Engineer: The target is a pyridoxamine 5'-phosphate oxidase family protein from Actinomycetes.

Target sequence: MTSPPFDIDAFLGRPLTARVATDGPTVRPVWFLWEEGAFWILTGPWTKLFHRVSAEPRLALVVDVCDIDTGLVRQVIARGRAELVPFDVARGRRKLVRYLGPDESRWDARFVHYLRDDPQARGTVWLRLTPSSLTAHDLSYAVLEDAESTPTLLNLNG

Starting minibinder: MELTITGDSDDDDDDFREAFDLVFDLAAELGLTARFEDYSIDDDGYFVDRLVFYDPDGDAIYTATVRFGDEGNSFEITLYDADDDDR

Co-folded model of the target and the binder:
Amino acid sequence: MTSPPFDIDAFLGRPLTARVATDGPTVRPVWFLWEEGAFWILTGPWTKLFHRVSAEPRLALVVDVCDIDTGLVRQVIARGRAELVPFDVARGRRKLVRYLGPDESRWDARFVHYLRDDPQARGTVWLRLTPSSLTAHDLSYAVLEDAESTPTLLNLNG
Amino acid sequence: MELTITGDSDDDDDDFREAFDLVFDLAAELGLTARFEDYSIDDDGYFVDRLVFYDPDGDAIYTATVRFGDEGNSFEITLYDADDDDR
């Protein structure tokens, strides 16, 4: 049994963005939900992502953090084939609670549309990525105290 | 009758939510309900979404197509009578 360098489920449970790379090549940041061993990305026909994975389902996804103040650097990289599956309102609510918090009365109205308006009318679906590969890297480094942080940039001549 | 609207989204290249909002808002102003039906690829290779506007009885009144630009954030919406599409 190989231990991951950090708790992957806890990491992917944070309200981070994923960067999804598809055929093109193209890449875009998305919100996601990590459940049931898969990434769940809300999408639909108003996105090029929907159309691109419909034509070519192979994709890659990265979720990462990089904090220069603390030296924290962590990443999770997934590869697999996208599946477009019917939208599930309950899962949609769990995702939005992750990013917007549990008090739905405070949500921007545009997000309420995904849960309360007819999402099938807009063609809303889940992009499900069950990873064929999932790797995690902890690249964190020690941040040394910078006693002389003032650079010599004051001597910038041409 | 045919109506065409063109525009550019300020969102990133992969998201045309503004175009869909325009379509659904137009349907609502006409007292109709819009529904995404399918998509196709046109003769030039662009993706085209097809939406239909229904009256309260469920009869199709208009068809709206949304054609996405291949690069950048441009889009084109065309609205026409559903009879011209359903025949």

Analyst: All structures and binding changes here are computed predictions, not measurements.

Engineer: Is the binder mutant D14N/R17E a downgrade from the starting design?

Analyst: No, it is a predicted upgrade and becomes the current lead. Loop residue 14 keeps its backbone hydrogen bond with target K48 but stops packing against K48 and R28. In the first helix, E17 gives up arginine's contact with target W46, keeps a hydrogen bond to Y114 and adds one to H113. Removing a positive charge may suit this arginine-rich surface, though neither mutation is tested alone.

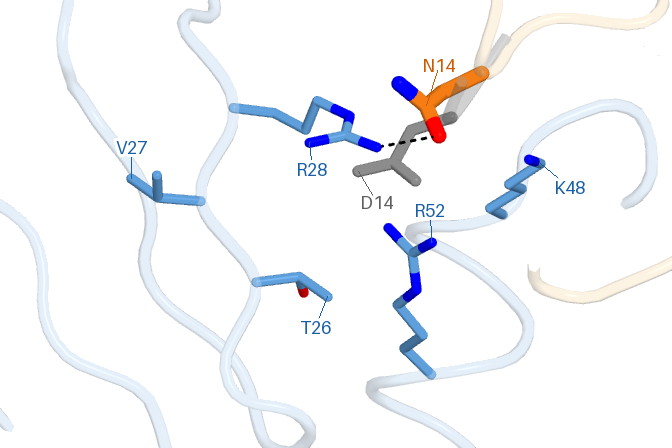
D14N near target R28, K48 and R52, with the old side chain gray, the new one orange and target residues blue. Dashes in these pictures mark polar contacts in a single prediction; the text goes by what most predictions agree on, which may be fewer bonds.

Engineer: Does binding survive D13E/D21Q/D49Q intact?

Analyst: No, predicted binding weakens sharply, with no reliable placement on the target. Binder D13 only grazes the target, but D21 forms a salt bridge with target R122, and D49 touches P45 and hydrogen-bonds to H51. Neutral glutamine cannot make that salt bridge, which may contribute.

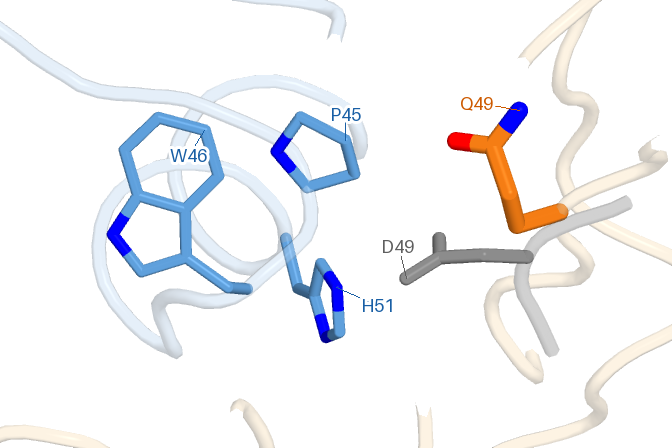
D49Q with target P45, W46 and H51.

Engineer: I need a binder at least as good as the current lead. Does N14L/D15Y/F24V clear that bar?

Analyst: No, it is predicted to fall far short. The binder's loop loses its backbone bond from residue 14 to target K48 and its packing from residue 15 against W46. Helical F24 rests on target A121 and R122, whereas the smaller valine only brushes R122. Separate parts of the interface thus loosen together.

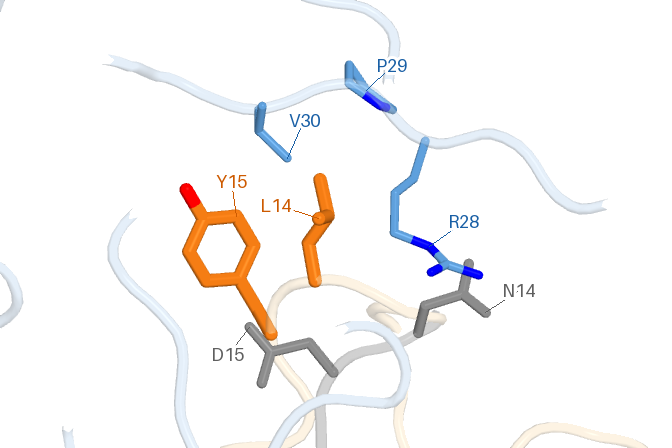
N14L and D15Y near target R28, P29 and V30, with the old binder overlaid on the new pose.

Engineer: Would N14S/D49G be preferred for engaging the target?

Analyst: No, the current lead is expected to bind far better. Serine still bonds to target K48 through the backbone, but glycine at strand position 49 loses target P45 and H51. The binder shifts, and despite some new contacts, its F36 lets go of target P45, A121 and R122. D49 may help hold the sheet in position.

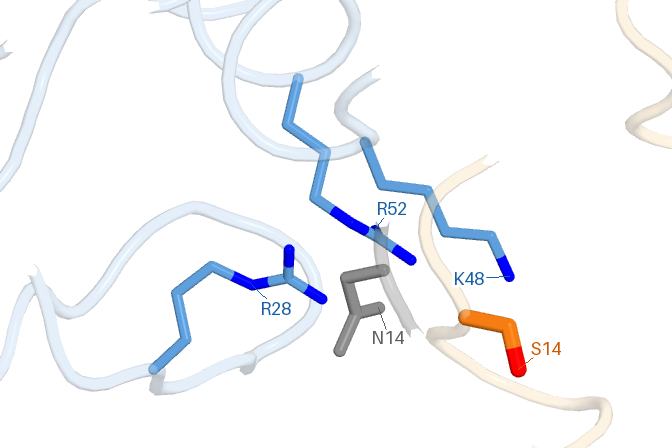
N14S with target R28, K48 and R52.

Engineer: Should I consider N14Y/F20L a downgrade?

Analyst: Yes, a large one in the predictions. Tyrosine only skims the target, and the backbone bond to target K48 disappears. Binder F20 spans target P45, W46 and R122, while leucine reaches only W46, and the binder moves. A broad, flat ring probably fills that site better.

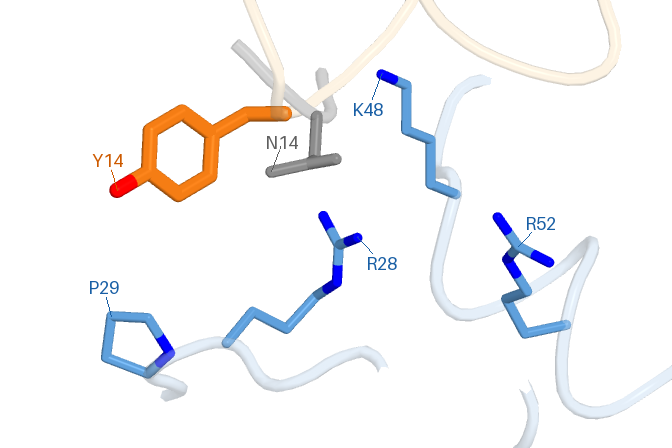
N14Y with target R28, P29, K48 and R52.

Engineer: Does binding hold up under F24W/F36A/F47G?

Analyst: No, the modelled interaction deteriorates badly and has no dependable arrangement. In the current lead, binder F24 covers target A121 and R122, F36 covers P45, R122 and G123, and F47 meets K48 and H51. Enlarging one ring while deleting the others could disrupt both the interface and the binder's fold.

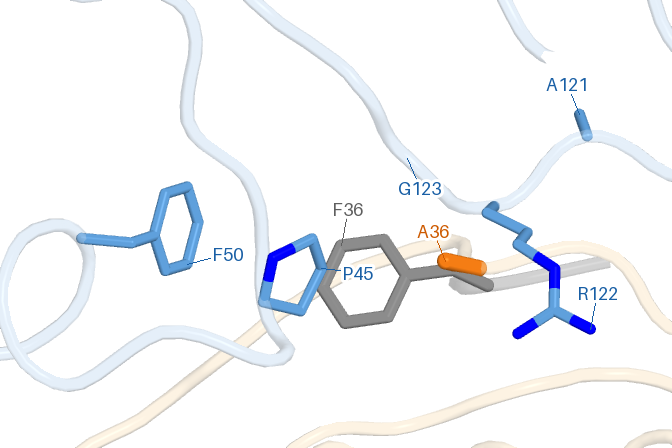
F36A with target P45, F50, A121, R122 and G123.

Engineer: Is E17K/F20I/F47L at least a match for the current lead?

Analyst: No, it is predicted to be far worse, with no trustworthy pose. Lysine reverses the charge of the side chain that hydrogen-bonds to target H113 and Y114. Isoleucine and leucine replace rings lying against target W46 and H51 respectively, so hydrophobicity alone may not suffice there.

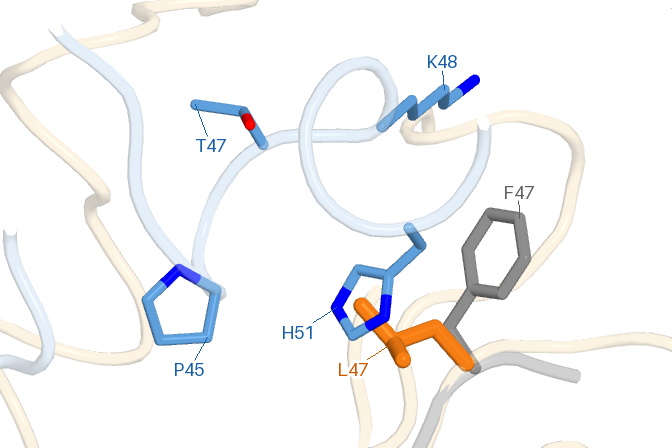
F47L near target P45, T47, K48 and H51, with the mutant overlaid on the earlier pose.

Engineer: Would you choose A34K/F36L over the current lead?

Analyst: No, its computed binding is much poorer, and its placement is uncertain. Binder A34 scarcely reaches target A121, but neighboring F36 bonds to A121 backbone to backbone and lies against P45, R122 and G123. Leucine may underfill that spot, or lysine may be unwelcome near R122.

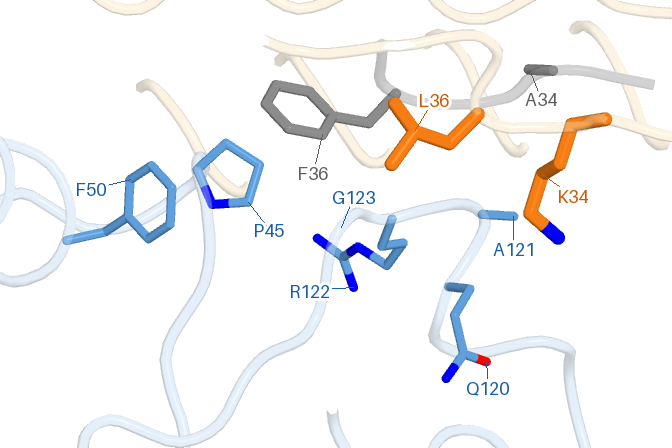
F36L and A34K with target P45, F50 and Q120 through G123.

Engineer: Is N14D/D15N/F36Y a step down?

Analyst: Yes, a steep predicted drop. Yet binder Y36 keeps phenylalanine's contacts, and D14 gains a salt bridge with target R28. Residue 15 loosens from target W46, binder Y39 loses its H51 contact and S54 hydrogen bond, and binder F47 leaves K48. A new salt bridge evidently does not guarantee a better interface.

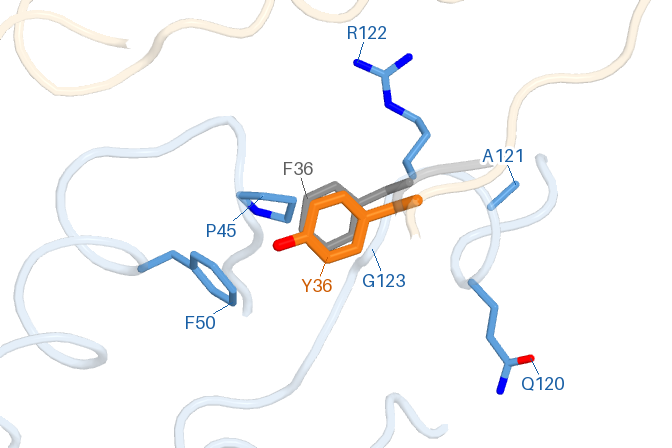
F36Y with target P45, F50 and Q120 through G123.

Engineer: Does binding come through D15T/F16A/Y39F intact?

Analyst: Yes, and it is predicted to improve, so this becomes the current lead, with D14N/R17E retained. Binder T15 only lightly touches the target. A16 keeps its backbone bond with target W46 and packs there instead of on K48. On the second strand, F39 still covers target F50, H51 and S54, without tyrosine's hydrogen bond to S54.

Binder D12 also gains a salt bridge and backbone bond with target K48, and D13 settles against R28. The smaller residue 16 may let the acidic loop seat better, but the credit belongs to the combination.

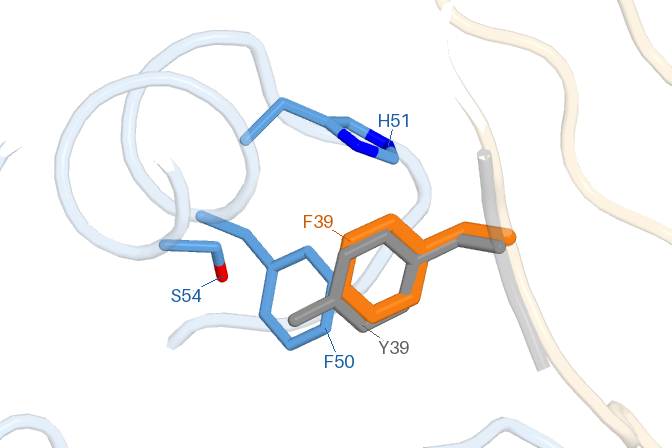
Y39F with target F50, H51 and S54.

Engineer: Does D12E/E17I/R35E meet the standard of the current lead?

Analyst: No, it misses widely in the predictions and finds no convincing pose. Glutamate lengthens the side chain paired with target K48, and isoleucine cannot supply the hydrogen bond to Y114. Binder R35 forms a salt bridge with target D118, so reversing its charge probably introduces repulsion.

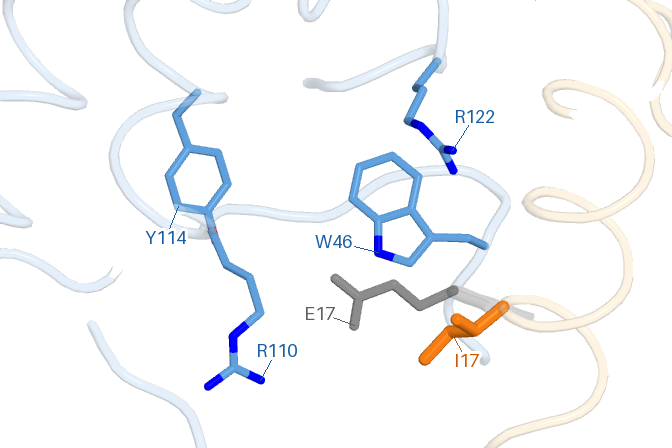
E17I with target W46, R110, Y114 and R122.

Engineer: Would F24Y/F39R engage the target better?

Analyst: No, the current lead is strongly favored computationally, and the mutant's position is unresolved. Arginine puts a flexible, charged chain where a ring covers target F50, H51 and S54. Tyrosine adds a hydroxyl to the ring beside target A121 and R122. Either could upset the packing.

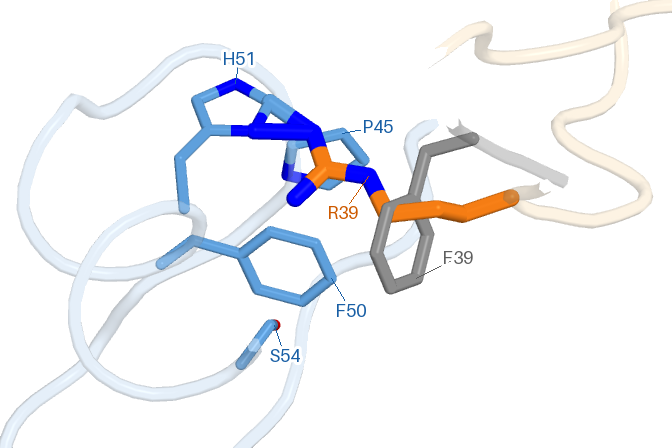
F39R with target P45, F50, H51 and S54.

Engineer: Does D13E/R35E/F47N count as a downgrade?

Analyst: Yes, a severe one as modelled, with no reliable complex. In the current lead, binder D13 makes a salt bridge with target R28 and a backbone bond with K48, and a longer chain may not preserve that geometry. R35E again sets acid against target D118, while F47N removes the ring beside K48 and H51.

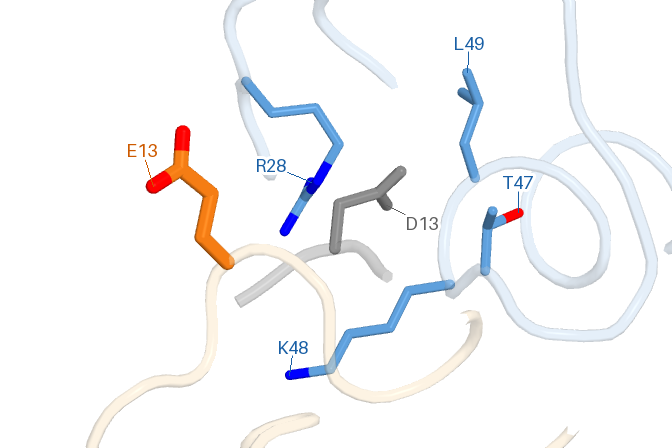
D13E near target R28, T47, K48 and L49, with the mutant overlaid on the earlier pose.

Engineer: Is binding preserved with T15Q/F39N/E71I?

Analyst: No, it is predicted to weaken, though less drastically. Binder Q15 gains packing and a hydrogen bond with target K48, which loop residue 71 only grazes either way. N39 keeps target F50 and H51 but loses S54, and binder F68 loses W46. The reduced packing may outweigh the new bond.

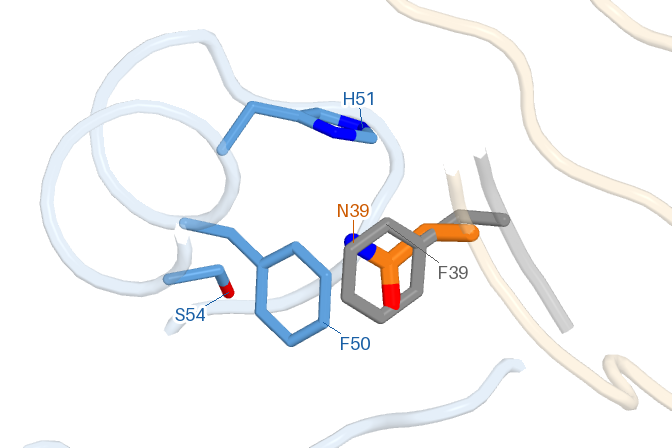
F39N with target F50, H51 and S54.

Engineer: Is F20Y/A34G at least as good as the current lead?

Analyst: No, its expected binding is far weaker. Binder Y20 keeps target P45 and W46 but loses R122, while residue 34 remains peripheral. Binder F36 picks up target F50, but the loop loses its backbone bonds from D13 to target K48 and from A16 to W46. Small chemical changes can apparently unseat contacts elsewhere.

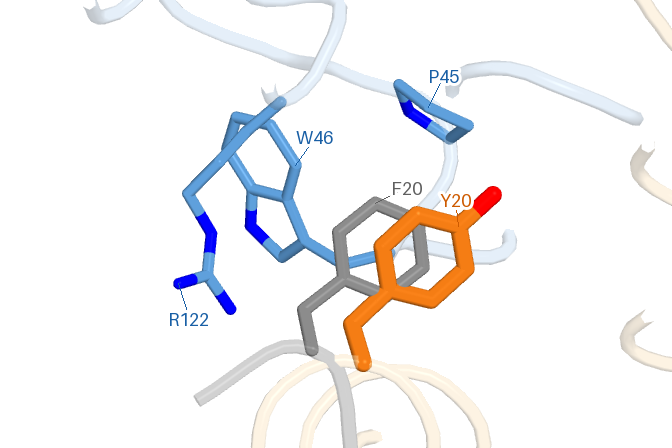
F20Y with target P45, W46 and R122.

Engineer: Should T15N/E17Q/D70E be preferred?

Analyst: No, the predictions put it far behind, without a credible pose. Binder T15 makes little contact, but E17 lies against target W46 and hydrogen-bonds to Y114, and glutamine removes its charge. Loop residue D70 has backbone bonds to target K48 and R52 and a salt bridge with R52, which extra length might strain.

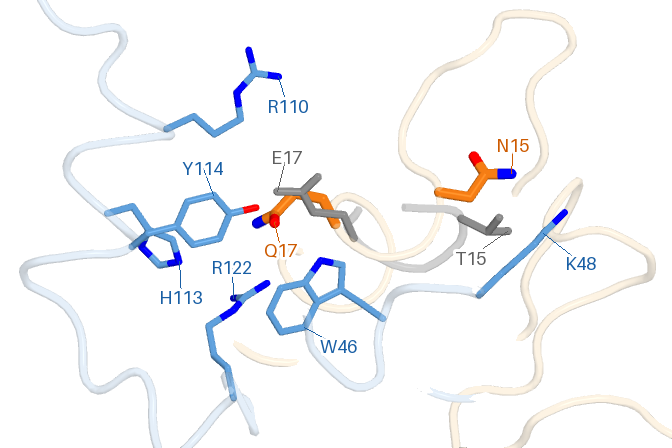
E17Q and T15N near target W46, K48, H113 and Y114, with the mutant overlaid on the earlier pose.

Engineer: Would D49E/E71K be a step backward?

Analyst: Yes, a large predicted one, and no placement is reliable. Glutamate may be too long for the spot where binder D49 meets target P45 and H51. Lysine at 71 also brings positive charge near target K48, so repulsion is another possibility.

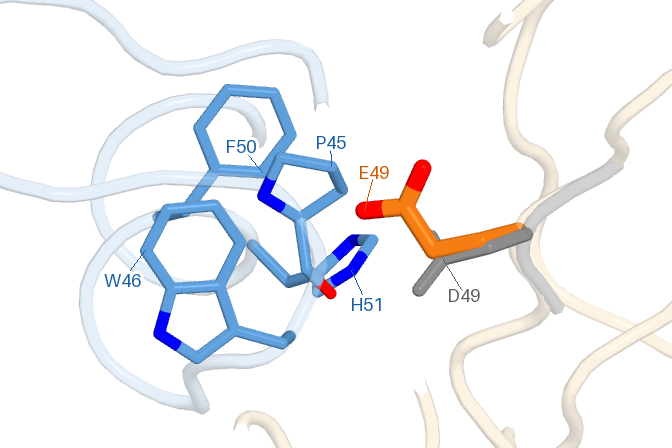
D49E near target P45, W46, F50 and H51, with the mutant overlaid on the earlier pose.

Engineer: Does binding withstand G7A/T15N?

Analyst: No, predicted binding falls sharply and the pose becomes uncertain. Binder G7, on the first strand, has no consistent target contact, and T15 only brushes target W46 and K48. The contacts don't explain this result, though the binder's own conformation might.

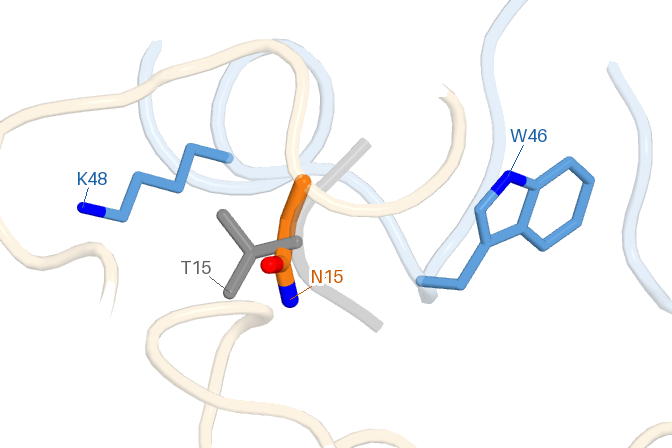
T15N with target W46 and K48.

Engineer: Which design comes out best overall?

Analyst: The one carrying D14N/D15T/F16A/R17E/Y39F, which has a confidently modelled interface and is predicted to bind better than the start.

Final sequence: MELTITGDSDDDDNTAEEAFDLVFDLAAELGLTARFEDFSIDDDGYFVDRLVFYDPDGDAIYTATVRFGDEGNSFEITLYDADDDDR

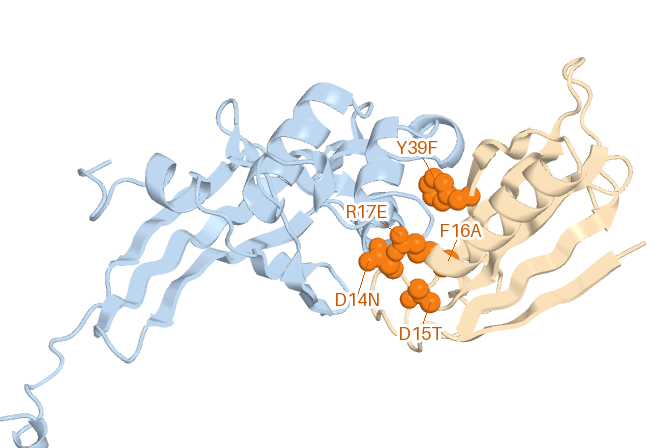
The whole final complex, with the target pale blue, the binder pale orange and side chains that differ from the start as orange spheres.

Engineer: What does this target want from a binder?

Analyst: The predictions favor aromatic packing bordered by matched charges. Binder F20, F24 and F36 cover the surface formed by target P45, W46 and A121 through G123, while binder F39, F47 and F68 gather around target H51. Binder D12, D13, D21 and D70 pair with target K48, R28, R122 and R52 respectively, and binder R35 pairs with target D118.

They also favor binder E17 beside target Y114, the short D49 beside target H51, and N14, T15 and A16 in the loop whose backbone bonds to target W46 and K48.

Mutants that swap the rings for nonaromatic side chains, lengthen the contacting aspartates, reverse the charge at binder 35 or put bulky residues at 14 all fare worse in the predictions. Since mutations always come in combination, these preferences are inferences rather than isolated effects.